Client: The target is an HTH marR-type domain-containing protein: MNENLNNGYAICPNSWIFDKKLSVEDLRLLLYLASNPSGDILELSKLFSLANSTTSKRLTKLKKLGYIEKIKGVFQISGGEL

The starting antibody Fv, its heavy (HC) and light (LC) chains each numbered sequentially, is: VH: DVQLQESGPGLVKPSQSLSLTCSVTGYSITSGSIWNWIRQFPGNKLEWMGYIFYDGETEYNPSLKNRVSITRDTSKNQFFLKLNSVTAEDTARYYCTRFYKGISYWGQGTLVTVSA VL: DIVMTQSQKFMSTSVGDRVSITCKASQNVYRHVAWYQQKPGQSPKLLIYSASTRHTGVPDRFTGSGSGTDFTLTINNMKSEDLADYFCQQYDDAPDTFGAGTKLELK

Predicted starting complex, target first:
């Protein structure tokens, strides 16, 4: 594991903090994906204590709105966000 | 300057399938964005039918009860609508659109009449 | 499905007026709302997205406001070319849904 991920902090653009289009749950997921791109719905669901369907729906919405993209099965922050 | 142009038959008989093509110029449909089909009924009601993402994933309006499918031909920069088992209630102007971070780009629309 | 309600189907107005068109969502859609103008024989034209962001080329007299469930499109200093149908749309949760429209007419 990367030491920064375990003992550090997550970095986000200030635009996310002031983005009234994002829920708190959206922001938490975005912050995690910024350092931990993942396509594992089950793992993400366990991490945030969500049903798999809730996780999948949130990812699809964030992808639709342009915050994340799915490349080769992996969700990651869209190139222009960071 | 992205341009979208709908094409296909203007008249379809009941119980048959409606097939439309959206030809896109000025932007590759695999480079980004969400590619939608939206229809407008007589009386101006707008209904989103579904979309195909730039990566090929699709989502459909449940109200269409699996009658709808959206596909694409990336080599021609086109995406397609198929609507099965049509009735007179499917008579509408059909638009293809591009959606990118809240911004939508619309074709001119094509009228499809479902009549015996 | 999220229902978008435009309670006024028609609005009578005069050139120079300030006109406000409302749209109410059946649940929180955050700021994921767009407003469209449609004139006869034309496709819908995007005016406002993200509740309040004016699309390129849209005159300053068009202003969008609101968040959550209550949204408003305001036209300041109404002009004759603004006579059209106006639709709101939510794009927060599929299926995307539109209001039934509000037609602006001259008094």
């Amino acid at each position: 594991m990367n030491e920064n991920l375990n003992n550090g902090y997550a970095i986000c653009p200030n635009s996310w903090i002031f983005d009234k289009k994002l829920s708190v749950e959206d922001l938490r997921l975005l912050l995690y994906l910024a350092s931990n791109p993942s396509g594992d719905i089950l793992e993400l669901s366990k991490l945030f204590s969500l049903a798999n369907s809730t996780t999948s729906k949130r990812l699809t919405k964030l992808k639709k709105l342009g915050y994340i993209e799915k490349i080769k099965g992996v969700f990651q922050i869209s190139g222009g966000e960071l | 300057d992205v341009q979208l142009q709908e094409s296909g038959p203007g008249l379809v008989k009941p119980s048959q399938s409606l097939s439309l093509t959206c030809s896109v110029t000025g932007y590759s449909i695999t480079s980004g964005s969400i590619w939608n089909w939206i229809r407008q009924f007589p009386g101006n009601k707008l209904e989103w039918m579904g979309y195909i993402f730039y990566d090929g994933e699709t989502e459909y309006n449940p109200s269409l009860k699996n009658r709808v499918s959206i596909t694409r031909d990336t080599s021609k920069n086109q995406f397609f609508l198929k609507l099965n088992s049509v009735t007179a209630e499917d008579t509408a102007r059909y638009y293809c659109t591009r959606f990118y971070k809240g911004i939508s780009y619309w074709g001119q629309g094509t009228l499809v009449t479902v009549s015996a | 499905d999220i229902v978008m309600t435009q309670s006024q189907k028609f609005m009578s107005t005069s050139v120079g007026d300030r006109v406000s068109i409302t749209c109410k969502a059946s649940q929180n859609v955050y700021r994921h709302v767009a407003w469209y103008q449609q004139k006869p024989g034309q496709s819908p034209k995007l005016l406002i997205y993200s509740a309040s962001t004016r699309h390129t080329g849209v005159p300053d007299r068009f202003t969008g406001s609101g968040s959550g469930t209550d949204f408003t499109l305001t036209i300041n200093n109404m002009k004759s070319e603004d006579l059209a149908d106006y639709f709101c749309q939510q794009y927060d949760d599929a299926p995307d849904t539109f209001g039934a429209g509000t037609k602006l007419e001259l008094k």

Consultant: All structures and binding effects here are computed predictions, not measurements.

Client: What does HC Ile34Val do? The CDR-H1 isoleucine rests against target Lys64.

Consultant: It ranks higher and becomes the parent. Valine keeps the contact with one carbon fewer, so it may fit more comfortably, though the contacts alone don't explain the gain.

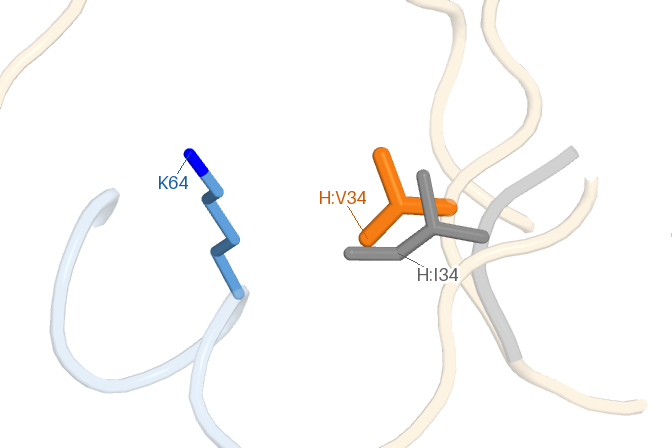
HC Ile34Val beside target Lys64, with the old side chain gray, the new one orange and target residues blue. Throughout, dashed lines are the polar contacts of just the one model drawn; the text counts only contacts that most of the models share.

Client: And HC Tyr54Leu/Lys101Ser? Tyr54 in CDR-H2 touches target Lys63 and hydrogen-bonds to the Lys70 backbone, while Lys101 in CDR-H3 meets target Gly66.

Consultant: The variant ranks far lower, with no reliable binding pose. Leucine cannot make that hydrogen bond and serine has little reach, but either substitution could be responsible.

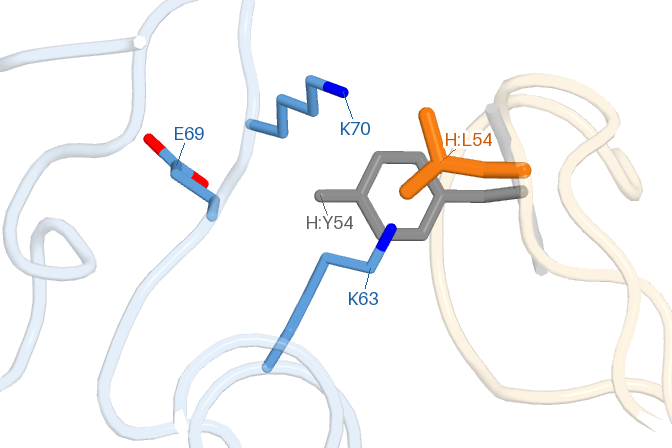
HC Tyr54Leu overlaid on the parent's pose, with target Lys63, Glu69 and Lys70.

Client: What about HC Tyr51Leu/LC Arg31Ala? The CDR-H2 tyrosine lies against target Lys64, and the CDR-L1 arginine against target Lys20.

Consultant: This pair is predicted to strengthen binding and is carried forward. Both smaller residues keep their partners. HC Lys101 gains a salt bridge to target Glu81, while LC Tyr91 loses a backbone hydrogen bond to target Lys64. Removing a positive charge beside a lysine may ease repulsion, but neither substitution is tested alone.

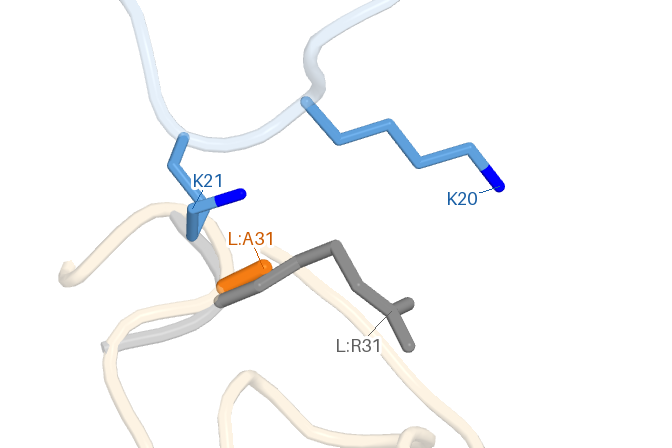
LC Arg31Ala with target Lys20 and Lys21.

Client: HC Asp55 in CDR-H2 forms a salt bridge with target Lys63. How does Asp55Leu fare?

Consultant: It ranks much worse, and its placement on the target becomes uncertain. Leucine is similar in shape but uncharged, which suggests the carboxylate is what matters.

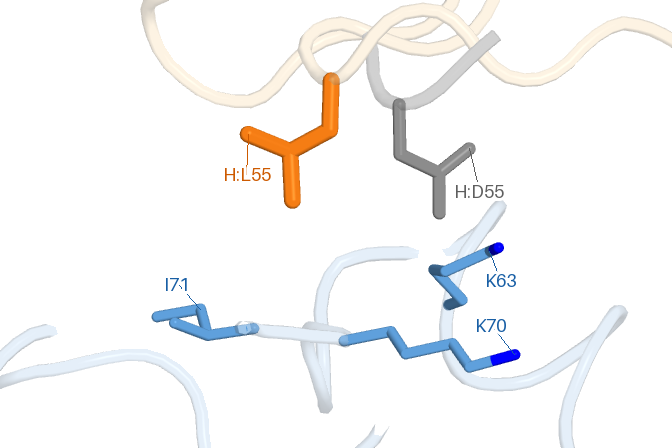
HC Asp55Leu with target Lys63, Lys70 and Ile71.

Client: Take HC Tyr54Phe/Glu57Leu with LC Tyr30His/Ala31Ser. In CDR-H2, Tyr54 touches target Lys63 and Glu69 and bonds to the Lys70 backbone, and Glu57 pairs with Lys63 and Lys70. In CDR-L1, Tyr30 covers target Lys21 and Ser23, and Ala31 meets Lys20.

Consultant: Together they are predicted to weaken binding greatly, leaving no dependable pose. Losing a hydroxyl and an acid near target Lys70 is a plausible cause, though the LC substitutions may contribute.

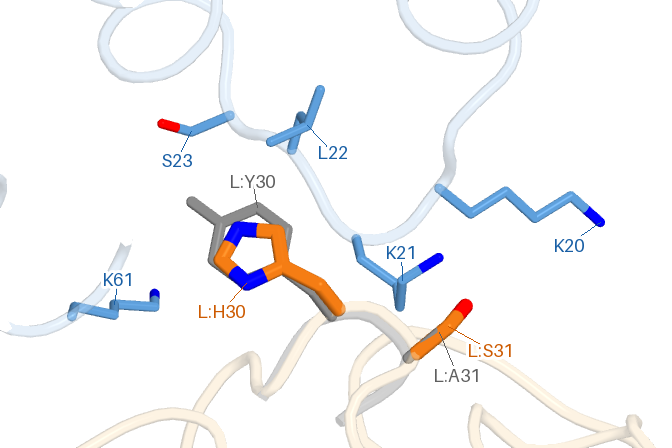
LC Tyr30His/Ala31Ser overlaid on the parent's pose, with target Lys20, Lys21 and Ser23.

Client: Suppose those HC positions become Tyr54Arg/Glu57Ile, alongside LC Ser50Gln/Asp96Gln. Ser50 in CDR-L2 grazes target Lys21, and Asp96 in CDR-L3 forms a salt bridge with target Lys64.

Consultant: That ranks far below the parent, without a trustworthy pose. Removing two acids and adding an arginine probably suits this lysine-rich surface poorly, although the individual effects can't be separated.

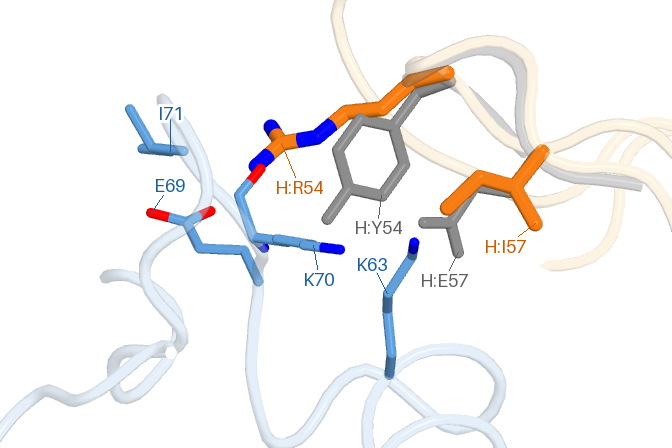
HC Tyr54Arg/Glu57Ile overlaid on the parent's pose, with target Lys63, Glu69 and Lys70.

Client: What if HC Asp55Tyr replaces the salt bridge to target Lys63 with an aromatic ring?

Consultant: The variant ranks far worse and has no well-defined pose. Tyrosine can pack along a lysine and form hydrogen bonds, yet it fares as leucine does. Both results point to a need for negative charge.

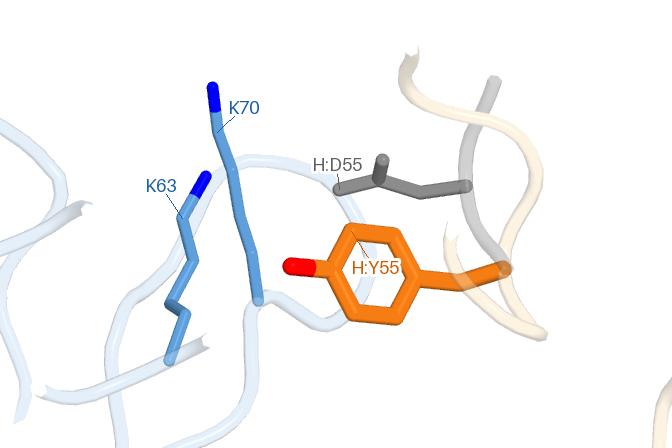
HC Asp55Tyr with target Lys63 and Lys70.

Client: LC Tyr91 in CDR-L3 sits against Leu65 on the target helix. Does Tyr91Phe matter?

Consultant: It ranks about level, so the parent stays. Phenylalanine keeps the Leu65 contact, suggesting that the ring does the work and the hydroxyl is dispensable. HC Lys101 loses contact with target Gly66 at no evident cost.

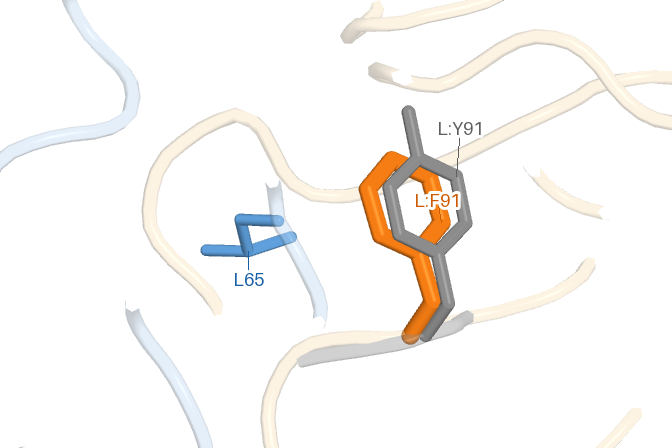
LC Tyr91Phe beside target Leu65.

Client: How about HC Phe53Gln? This CDR-H2 ring spans target Thr60, Lys63 and Lys64.

Consultant: Binding is predicted to weaken sharply. Glutamine only brushes those residues, and the salt bridge from HC Lys101 to target Glu81 disappears. New contacts from LC Ala31 to target Lys20 and LC Ser50 to Lys21 don't compensate. The lysines' hydrocarbon stems probably favor a broad nonpolar face over a flexible amide.

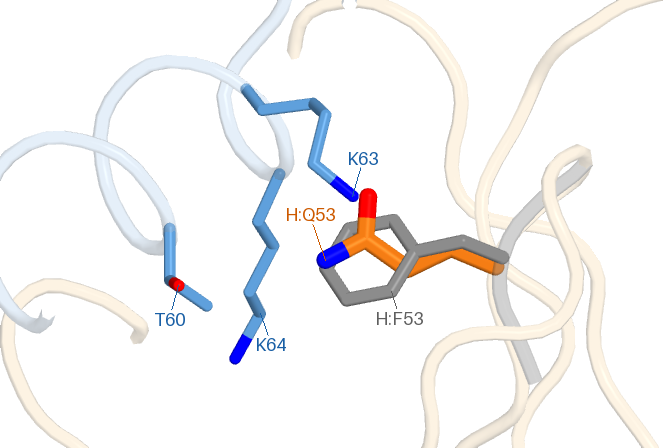
HC Phe53Gln with target Thr60, Lys63 and Lys64.

Client: And HC Phe99Thr/LC Ser50Glu? Phe99 in CDR-H3 leans on target Lys64, while Ser50 scarcely reaches target Lys21.

Consultant: The pair ranks lower. Glutamate now packs against Lys21, but threonine makes no lasting target contact, and HC Lys101 loses its bridge to target Glu81. The missing ring may outweigh the added contact, though neither substitution is isolated.

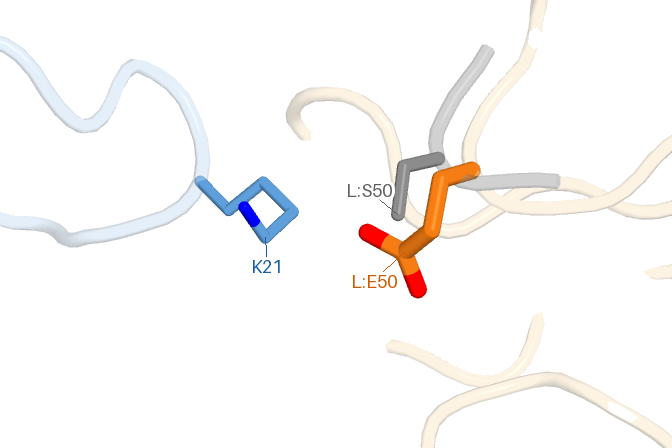
LC Ser50Glu beside target Lys21.

Client: Consider HC Val34Ile with LC Tyr30Arg/Tyr91Arg/Asp92Asn. Val34 touches target Lys64, Tyr30 touches Lys21 and Ser23, and Tyr91 touches Leu65. Asp92 in CDR-L3 pairs with target Lys61.

Consultant: This ranks much lower, with no convincing pose. It reverses the favorable valine substitution, swaps two rings for positive charges and removes an acid. Repulsion from the target's lysines is a likely contributor.

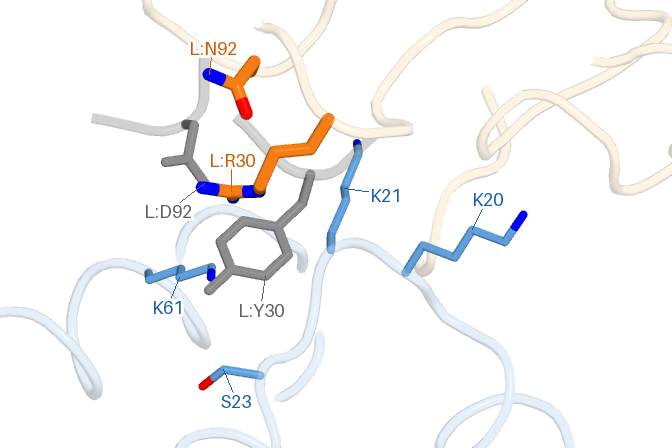
LC Tyr30Arg/Asp92Asn with target Lys21, Ser23 and Lys61.

Client: LC His32 in CDR-L1 hydrogen-bonds to the backbone of target Lys21 and touches both Lys21 and Leu65. What happens with His32Asn?

Consultant: It ranks better and is the new parent. Asparagine keeps the hydrogen bond and packing at Lys21 but gives up Leu65. Neighboring LC Ala31 gains a backbone-to-backbone hydrogen bond with target Lys20, so the smaller residue may let the two loops settle together.

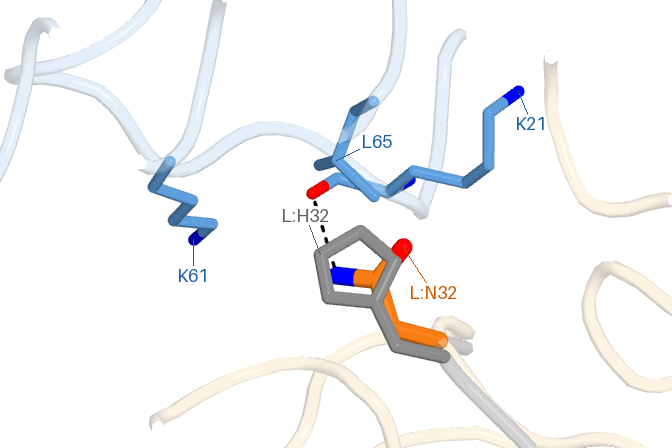
LC His32Asn with target Lys21, Lys61 and Leu65.

Client: What about HC Lys101Trp, where the lysine pairs with target Glu81?

Consultant: A large weakening of binding is predicted, and the pose becomes unreliable. Tryptophan cannot form the salt bridge and may be too bulky here. The earlier variant with serine at this position also ranks far lower, though it carries a second substitution.

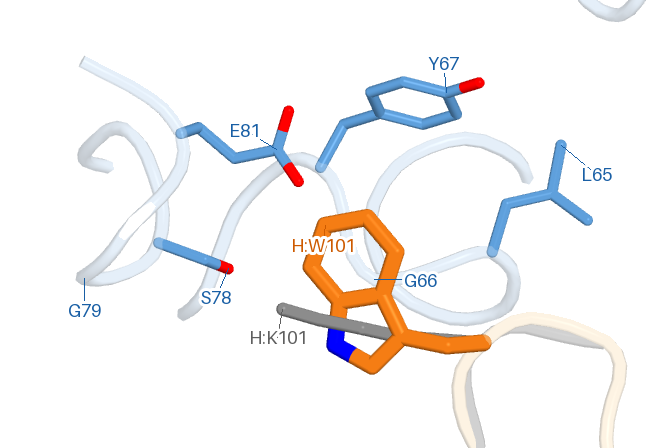
HC Lys101Trp overlaid on the parent's pose, with target Leu65, Gly66 and Glu81.

Client: How does LC Tyr30Trp/Asp93Ser compare? Tyr30 lies along target Lys21, Leu22 and Ser23, and Asp93 in CDR-L3 forms a salt bridge with target Lys57.

Consultant: It ranks much the same, and the parent is kept. Tryptophan covers the same loop residues, while serine has no consistent contact. Either the Lys57 bridge is worth little or the larger ring offsets its loss.

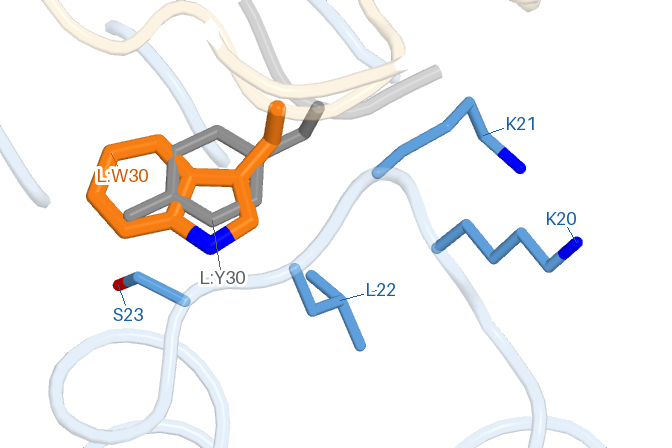
LC Tyr30Trp with target Lys21, Leu22 and Ser23.

Client: HC Phe99 packs against target Lys64. What does Phe99Asp give?

Consultant: It ranks far worse, with no settled pose. An acid near a lysine sounds attractive, but Lys64 already pairs with LC Asp96. Taken with the threonine variant, this suggests position 99 needs nonpolar bulk.

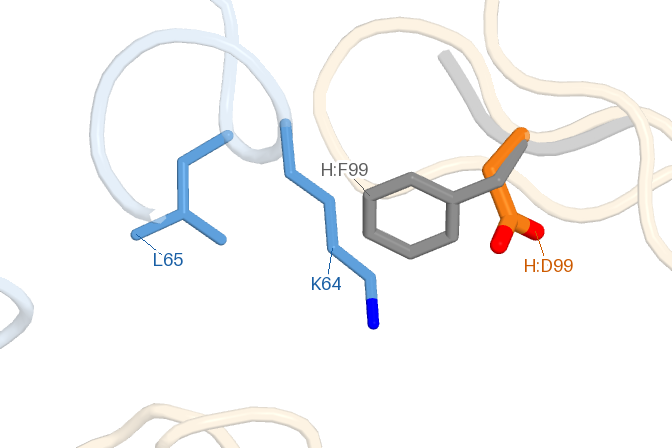
HC Phe99Asp overlaid on the parent's pose, with target Lys64 and Leu65.

Client: And HC Glu57Leu alone? The glutamate bridges to target Lys63 and Lys70.

Consultant: That is predicted to weaken binding. Leucine makes only glancing contact with Lys63, and HC Leu51 loses touch with target Lys64. The lost charge pairing likely explains it, though the cost is smaller than at HC Asp55.

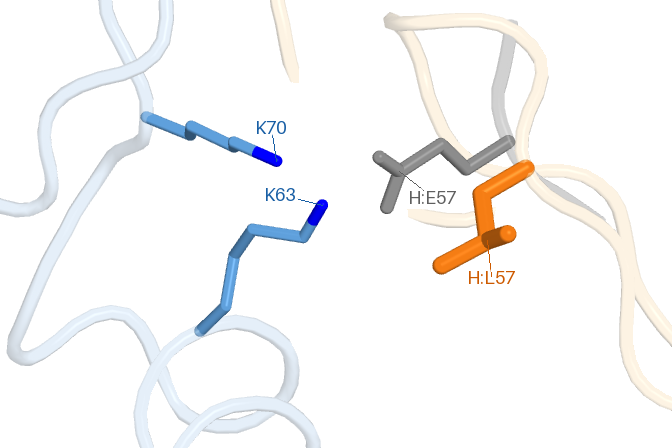
HC Glu57Leu with target Lys63 and Lys70.

Client: What about HC Gly32Lys/Leu51Tyr/Thr58Ile/Glu59Asp? Gly32 in CDR-H1 and Thr58 in CDR-H2 have no regular target contact. Leu51 meets target Lys64, and Glu59 in CDR-H2 just reaches Thr60.

Consultant: The variant ranks higher and is carried forward. Lys32 forms a salt bridge with target Glu69, and the restored Tyr51 packs on Thr60, while Ile58 and Asp59 make no persistent contact. HC Glu57 trades its bridge to target Lys70 for a hydrogen bond to Thr60, and HC Tyr100 gains contacts with target Lys64 and Gly66. The new charge pair is an appealing explanation, but no one substitution can be credited.

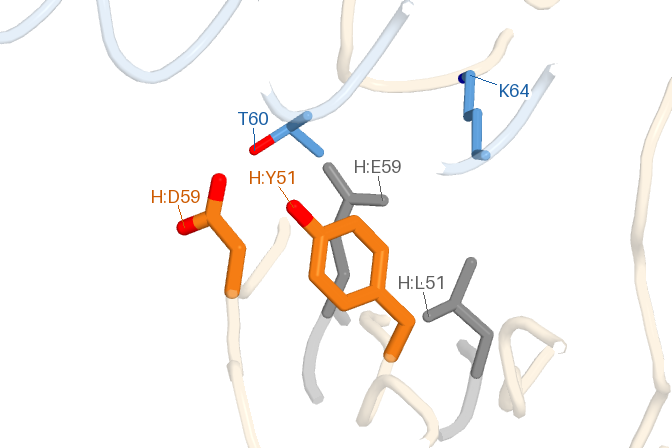
HC Leu51Tyr/Glu59Asp with target Thr60 and Lys64.

Client: Which design is best overall?

Consultant: That variant, which ranks far higher than the start and has a confidently predicted interface. It carries HC Gly32Lys/Ile34Val/Thr58Ile/Glu59Asp and LC Arg31Ala/His32Asn: VH: DVQLQESGPGLVKPSQSLSLTCSVTGYSITSKSVWNWIRQFPGNKLEWMGYIFYDGEIDYNPSLKNRVSITRDTSKNQFFLKLNSVTAEDTARYYCTRFYKGISYWGQGTLVTVSA VL: DIVMTQSQKFMSTSVGDRVSITCKASQNVYANVAWYQQKPGQSPKLLIYSASTRHTGVPDRFTGSGSGTDFTLTINNMKSEDLADYFCQQYDDAPDTFGAGTKLELK

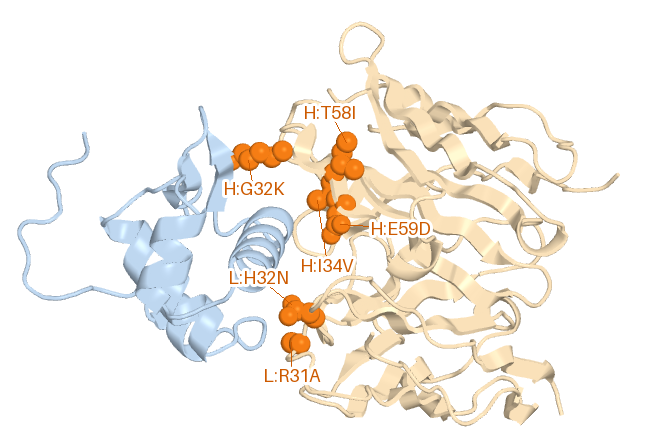
The whole final complex, with the target pale blue, the binder pale orange and side chains that differ from the start as orange spheres.

Client: What does this target want from a binder?

Consultant: The predictions favor acids at the tips of its helix lysines and nonpolar surfaces along their stems. The clearest acids are HC Asp55 and, less critically, HC Glu57, both at target Lys63. LC Asp92 and Asp96 pair with target Lys61 and Lys64, but are changed only in combinations. LC Asp93 may be more negotiable.

For packing, they favor rings at HC Phe53 and Phe99 and a compact HC Val34 around target Lys64, with tyrosine or phenylalanine at LC 91 against target Leu65. HC Tyr54 looks worth keeping, although the evidence comes only from combined substitutions. At the target's Lys20 to Ser23 loop, the preferred arrangement is a large ring at LC 30, a small residue at LC 31 and asparagine at LC 32 to bond to the backbone.

Positive charge appears useful within reach of target acids, as with HC Lys32 near Glu69 and HC Lys101, which pairs with Glu81 in some models, though not the final one. The predictions disfavor arginines facing the lysines, neutral replacements for the CDR-H2 acids at target Lys63, polar residues in place of the two HC phenylalanines, and tryptophan at HC 101.